Target, the 4Fe-4S Mo/W bis-MGD-type domain-containing protein from the Terrabacteria group: MSSNERKVTCLVCPRGCIMTVTSDLKVSGNFCARGIPYALQEVKEPKRNLTYVVKVAGKETPLPVRTDEMIAKHLIPEVVKILRQTVVQAPVAFNAVIIENVLGTGVNIISSAELK

Starting nanobody (VHH), numbered sequentially like the target: QVQLVETGGGLVQPGGSLRLSCTASGFTFYHHMMNWVRQAPGKGLEWLSRINSLGDKIKYADSVKGRFTISRDNAKNTLYLQMNSLQPDDTAVYFCARSPQYTIYSSLSFDSWGQGTQVTVSS

The two are predicted to dock like this:
Amino acid sequence: MSSNERKVTCLVCPRGCIMTVTSDLKVSGNFCARGIPYALQEVKEPKRNLTYVVKVAGKETPLPVRTDEMIAKHLIPEVVKILRQTVVQAPVAFNAVIIENVLGTGVNIISSAELK
Amino acid sequence: QVQLVETGGGLVQPGGSLRLSCTASGFTFYHHMMNWVRQAPGKGLEWLSRINSLGDKIKYADSVKGRFTISRDNAKNTLYLQMNSLQPDDTAVYFCARSPQYTIYSSLSFDSWGQGTQVTVSS
């Protein structure tokens, strides 16, 4: 495998095709046509869901949070820095928005639990 | 120091096209949603378009949808507005505007502005 090729596992369906993307953005190994745009996006701008926790004022148990959409992988370290410094106050509803438009992405950080 | 500098304005005939640029400095450009806003003579500010930090979430005002295209080049710290099918009522000063990196308990839409570039559409 040359250094100018990347392997990408397709997550469009449970089949999990292992695809190859060349440096000139040619895709092979996909079973269906949907694999091509998926592989190109993954090579270009990989995205992930993020789950984490934030501090709760006056309590030892932290509040679990998550992104409401996938976020660019390369931004995750900076999002974690923001989350490590975030403190919320009870009560917090399930799915309440904690942080809007994190790092200009249009993605929000929302609560994964109800906090009374 | 945060700076936003718009260029590319000028005089153009109706039906013509212009490409505006906004060069950003003094901040981490790819951490901010960016916007285009205009002010026509004697009128208030009109929001035109926004583009998220990655460039994959874009919104337009109805008045420019289909004619204007926003884009960004994060490697060059530059925001663009391609304006096609220009008409006299597109005459305005065009500004780029930066949104905050995120908000908590706030609705601030823009936290920095450029000086603007004049676009004039006339015969």

All structures and effects on binding are computed predictions, not measurements.

## Mutant 1: M33→N

The predicted effect of M33→N is a large drop in target engagement relative to the starting nanobody, the initial reference. Methionine at this CDR1 position rests against target G104, in a loop. With asparagine, the binder cannot be placed reliably, perhaps because a short polar side chain covers the glycine poorly.

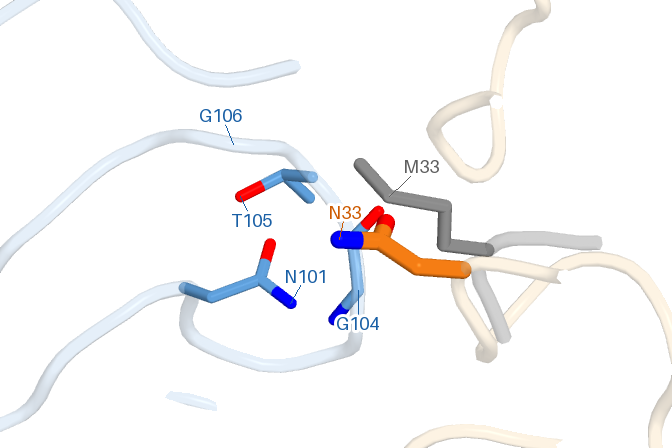
M33→N near target N101, G104, T105 and G106, with the old side chain in gray, the new one in orange and target residues in blue. Each close-up shows one of several predicted models, with close polar atoms joined by dashes; some don't hold up in repeat predictions, and the text doesn't count them.

## Mutant 2: M33→L

Computed scoring of M33→L places it far below the reference. Leucine keeps the position hydrophobic, yet again no dependable binding mode emerges. Hydrophobicity alone seems insufficient, and reaching target G104 may take methionine's longer, unbranched chain.

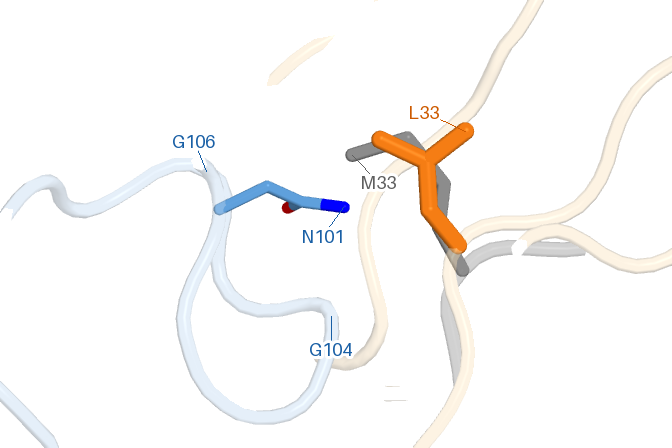
M33→L beside target N101, G104 and G106.

## Mutant 3: Y102→L

Owing to Y102→L, the complex is predicted to weaken sharply. The CDR3 tyrosine lies against target I82, in a helix, and I99, in a strand, whereas the leucine mutant has no well-defined placement. A broad ring may span the two isoleucines better than a compact aliphatic group.

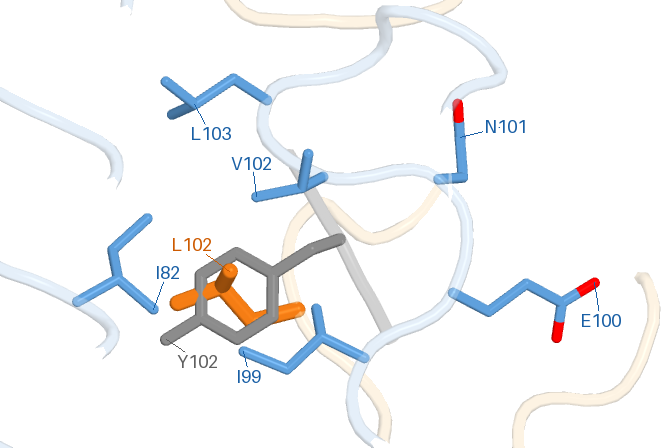
Y102→L with target I82 and I99 through L103.

## Mutant 4: H32→Y

With H32→Y, modelled target engagement is reduced relative to the reference. This CDR1 histidine only grazes target L103 and G104, but tyrosine leaves the binder's position uncertain. The larger ring may disturb the neighbouring binder residues H31 and M33, which both contact that loop.

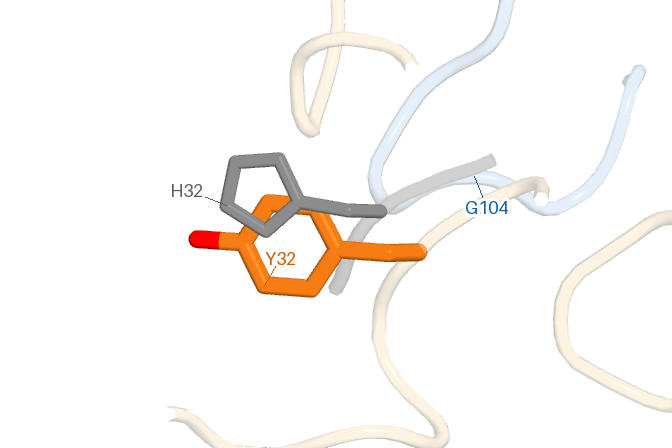
H32→Y next to target G104.

## Mutant 5: S53→M

Scoring of S53→M puts its predicted binding far below the reference. The CDR2 serine nestles against target G104 and hydrogen-bonds to the backbone of target L103 and G104, with a further main-chain bond to G104. Methionine yields no trustworthy complex, probably because it lacks the hydroxyl and is too bulky for so close an approach.

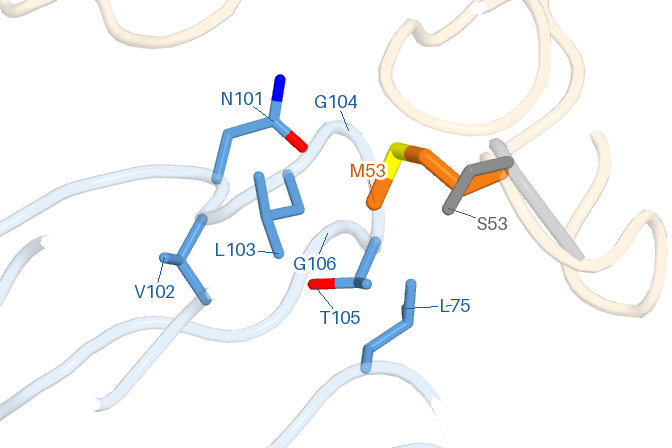
S53→M, laid onto the earlier design's pose, with target L75 and N101 through G106.

## Mutant 6: H31→Y

Owing to H31→Y, the modelled complex strengthens, and this mutant becomes the reference. The CDR1 tyrosine keeps histidine's contact with target L103 and its main-chain bond to G104, and also reaches L75 and E78 on the target helix. Binder Y30 gains a hydrogen bond to target H74. The larger ring plausibly helps by covering loop and helix together.

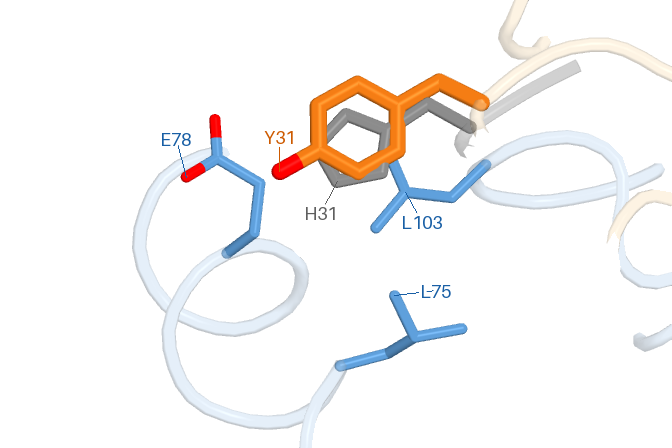
H31→Y among target L75, E78 and L103.

## Mutant 7: D56→W + T103→A

The effect of D56→W + T103→A is lower predicted engagement than the reference. In CDR2, tryptophan leans on target K47 where aspartate forms a salt bridge. In CDR3, alanine keeps the main-chain bond to target E100 but loses threonine's additional hydrogen bond to it. Binder Y105 gains contacts with target V88 and I98, which apparently do not compensate, though neither replacement can be blamed alone.

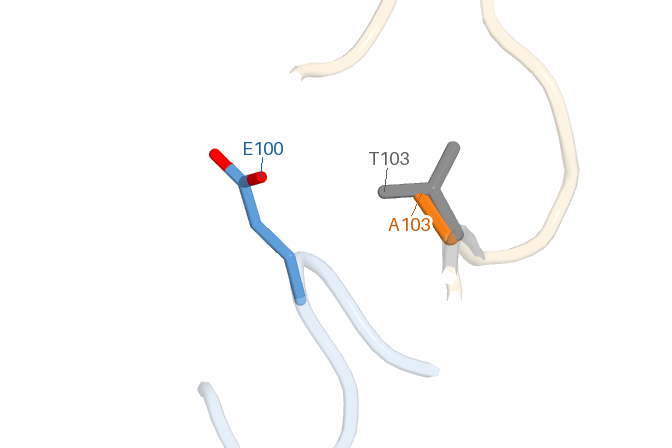
T103→A beside target E100.

## Mutant 8: Y105→G + S107→K

Computed scoring places Y105→G + S107→K above the reference, and both CDR3 replacements are carried forward. Tyrosine only brushes target V88 and Q89, while glycine has no stable contact, nor does either residue at binder position 107. The contacts do not explain the gain or show which replacement supplies it.

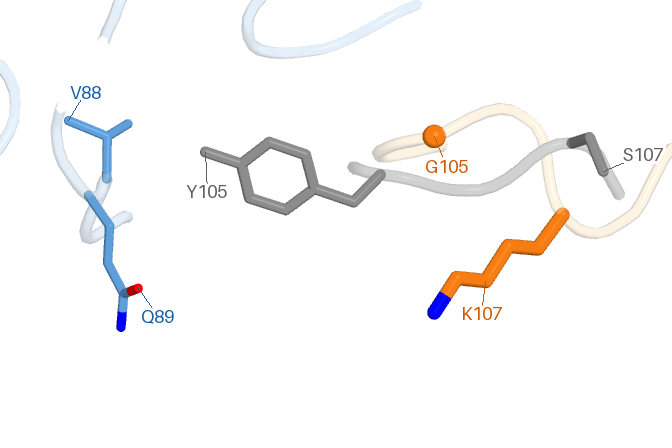
Y105→G + S107→K with target V88 and Q89.

## Mutant 9: L108→S

With L108→S, the complex is expected to hold about as well as before. Neither leucine nor serine at this CDR3 position touches the target consistently, which fits the lack of an effect. The reference keeps leucine.

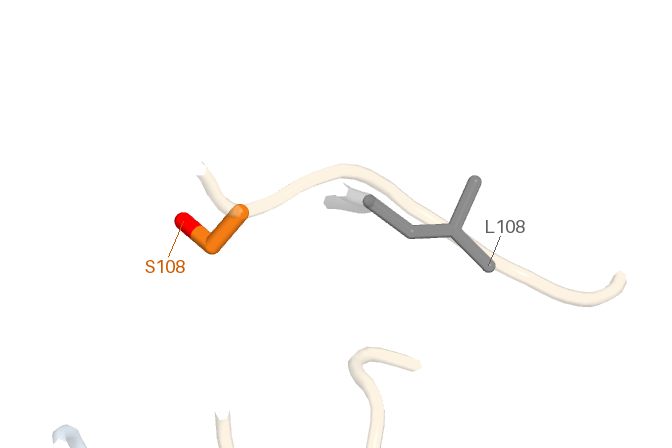
L108→S, with no target residue close enough to be drawn.

## Mutant 10: S99→L

The predicted effect of S99→L is improved engagement, making this mutant the reference. Serine at this CDR3 position has no lasting target contact, and leucine only skims target N101. Elsewhere, binder L108 now settles against target N101, while binder T103 keeps only its main-chain bond to target E100. The benefit may be indirect, through a shift in CDR3.

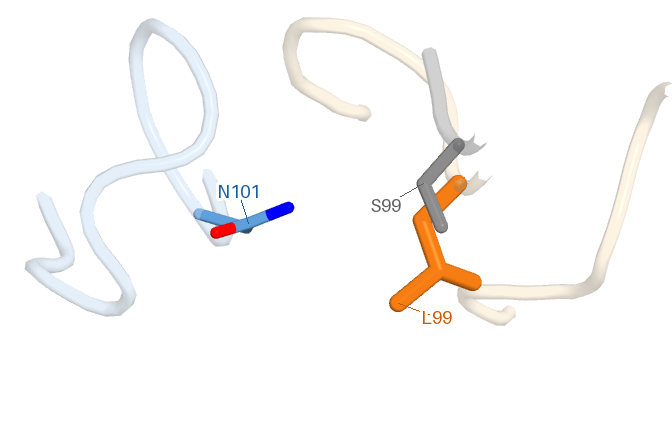
S99→L near target N101.

## Mutant 11: Y31→M

Scoring of Y31→M puts it below the reference in predicted binding. Methionine retains the contact with target E78 and the main-chain bond to G104, but gives up L75 and L103. Binder Y30 also loses its hold on target H74 and L75. Compared with histidine or methionine, tyrosine seems both to cover more surface and to position its neighbour better.

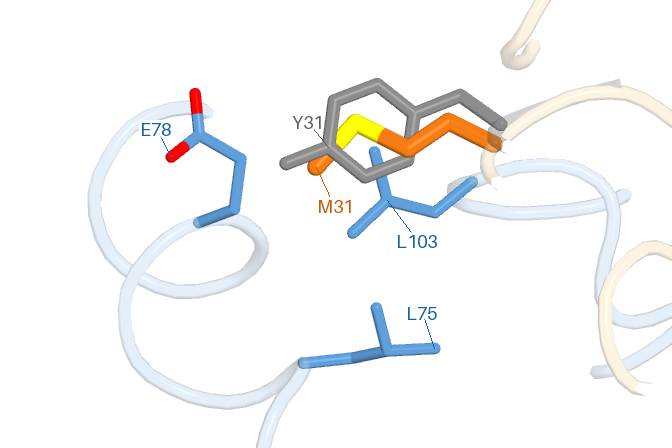
Y31→M among target L75, E78 and L103.

## Mutant 12: H32→V

Owing to H32→V, the computed complex weakens. Valine touches target L103 and G104 as lightly as histidine does, so the contacts offer no explanation. Since both a larger ring and a small branched side chain fare worse, histidine may support the shape of CDR1.

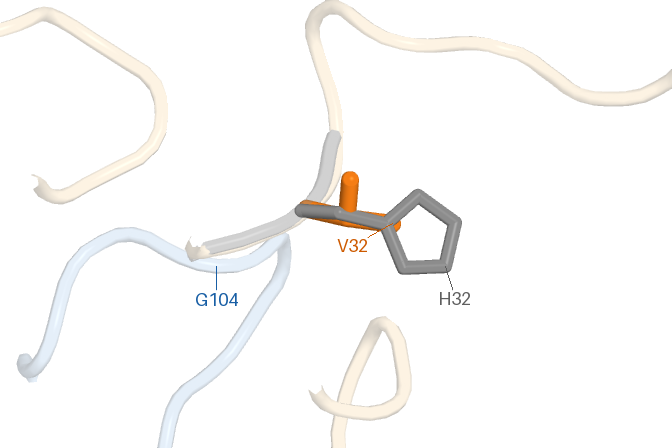
H32→V next to target G104.

## Mutant 13: Q101→I

With Q101→I, predicted engagement falls relative to the reference. The CDR3 isoleucine preserves glutamine's main-chain bonds to target L103 and G104 and adds packing against L103, while binder L54 loses contact with target E45. The local contacts do not account for the drop, though branching close to the backbone might shift how the binder sits.

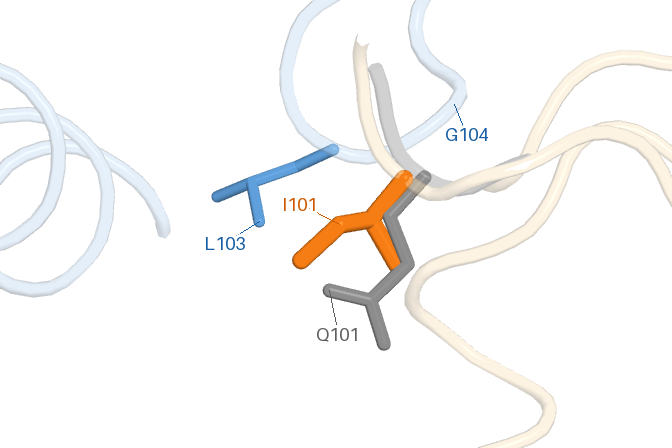
Q101→I beside target L103 and G104.

## Mutant 14: N52→G + Y102→P

Computed scoring places N52→G + Y102→P far below the reference. In CDR2, asparagine rests on target T105 and hydrogen-bonds to its backbone, whereas glycine merely grazes G104. In CDR3, proline meets target E100 instead of I82 and I99. Binder L54 also loses target E45 and A72, and binder Q101 its bond to target L103. Disturbing two loops may explain the size of the drop, but their shares cannot be separated.

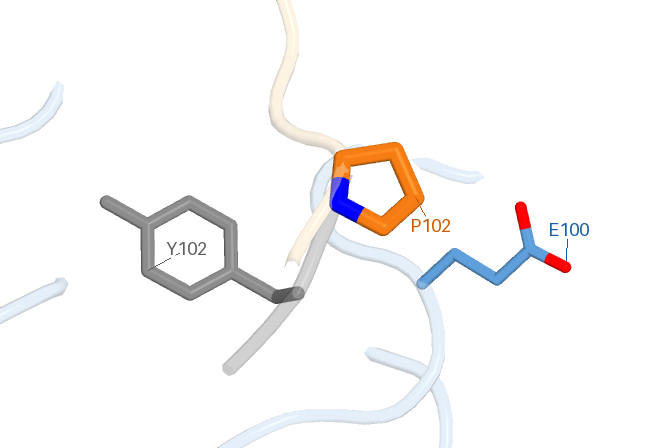
Y102→P near target E100, with the old binder laid onto the new pose.

## Mutant 15: Y102→K

Owing to Y102→K, the modelled complex weakens greatly. Lysine leaves target I82 and I99 and makes only a main-chain bond to E100. Binder Q101 finds new contacts with target I99, V102 and L103 but loses both of its backbone-to-backbone bonds. A flexible, charged chain is probably a poor match for the hydrophobic patch that tyrosine covers.

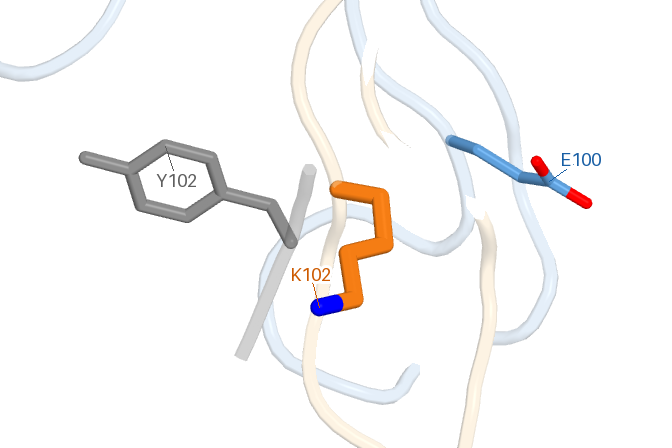
Y102→K near target E100, with the old binder laid onto the new pose.

## Mutant 16: N52→L

The predicted effect of N52→L is reduced engagement relative to the reference. Leucine still lies against target T105 but cannot make asparagine's hydrogen bond to its backbone. Binder M33 loses target G104, and binder L54 trades target E45 and A72 for L75. As the two side chains are similar in size, the amide's bond probably helps keep CDR2 aligned.

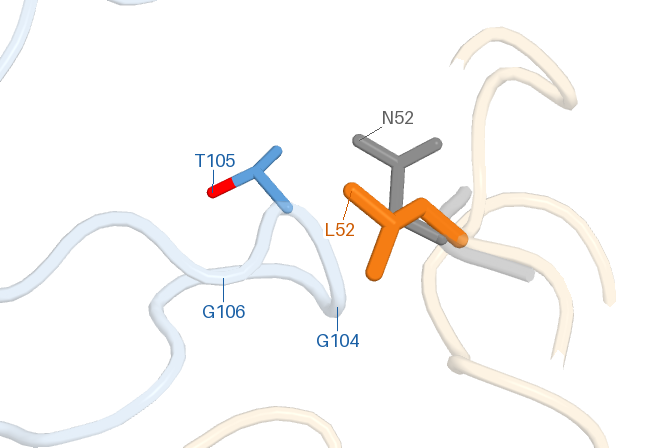
N52→L beside target G104, T105 and G106.

## Mutant 17: S53→N + G105→E

Scoring of S53→N + G105→E puts its expected binding below the reference. Asparagine keeps the main-chain bond to target G104 and touches G104 and T105, but serine's side-chain hydrogen bonds are gone. The CDR3 glutamate only just reaches target I98, where glycine has no regular contact. Binder M33 and L54 lose target G104 and A72, respectively. The result fits a need for serine, as S53→M suggests, although glutamate may contribute.

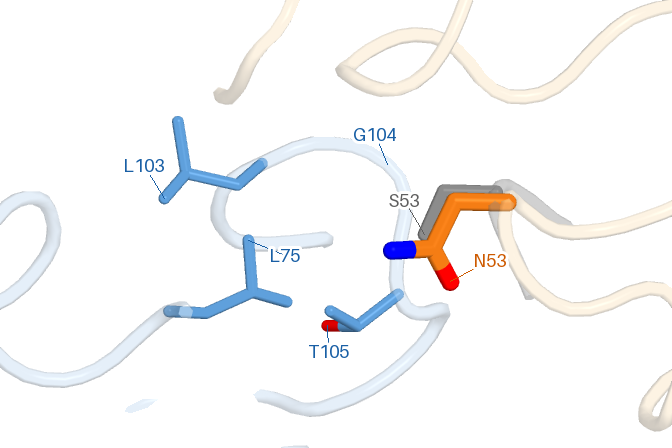
S53→N with target L75, L103, G104 and T105, the old binder laid onto the new pose.

## Mutant 18: Y102→H

Owing to Y102→H, the complex is predicted to weaken. Histidine still contacts target I82 and I99, and the penalty is milder than with leucine or lysine. This suggests that a flat ring suits the patch, and that the larger, less polar ring of tyrosine covers it better.

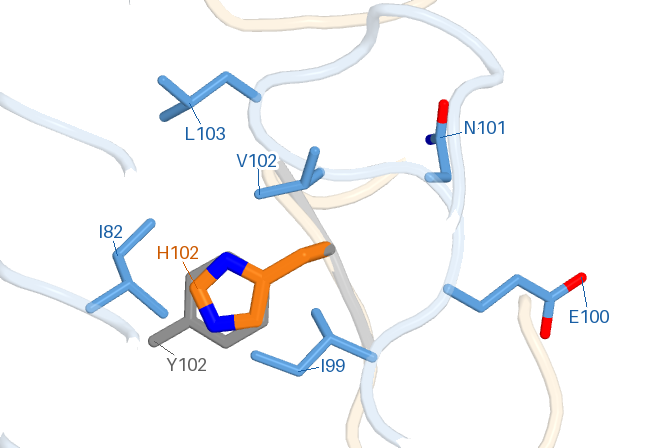
Y102→H with target I82 and I99 through L103.

## Final design and predicted preferences

The best design is mutant 10, carrying H31→Y + S99→L + Y105→G + S107→K. Its predicted binding is far better than that of the starting nanobody, with moderate confidence in the modelled interface.

Final sequence: QVQLVETGGGLVQPGGSLRLSCTASGFTFYYHMMNWVRQAPGKGLEWLSRINSLGDKIKYADSVKGRFTISRDNAKNTLYLQMNSLQPDDTAVYFCARLPQYTIGSKLSFDSWGQGTQVTVSS

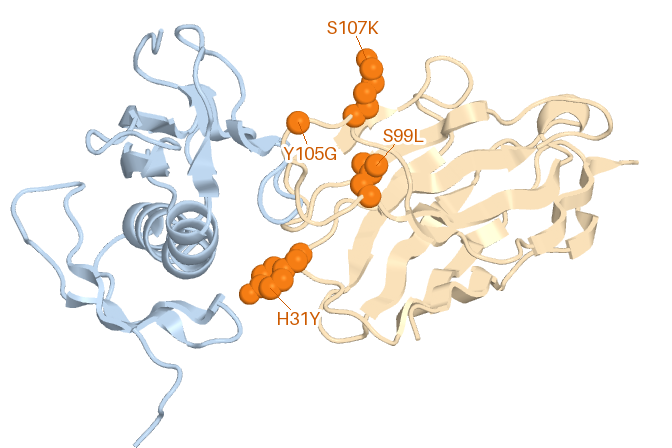
The whole final complex, with the target in pale blue, the binder in pale orange and the side chains that differ from the start as orange spheres.

The predictions favor a binder that grips the backbone of the target loop at L103, G104 and T105. Binder Y31, S53 and Q101 pair with it through their main chains, the small polar side chains of N52 and S53 add hydrogen bonds, and the unbranched M33 covers the target glycine.

Beside this loop, they favor tyrosines: binder Y31 across target L75, E78 and L103, and binder Y102 across target I82 and I99. Binder Y30, L54, I104 and L108 add packing, and T103 pairs with the backbone of target E100. Binder D56 and K57 form salt bridges with target K47 and E69, though neither is tested alone. In CDR3, L99 and the G105 and K107 pair are favored despite little direct contact.

The predictions argue against bulk at binder position 53, losing the amide at 52, shorter side chains at 33, and above all a non-aromatic residue at 102. They also favor keeping binder H32 and Q101, where a replacement can preserve the local contacts and still lower predicted binding.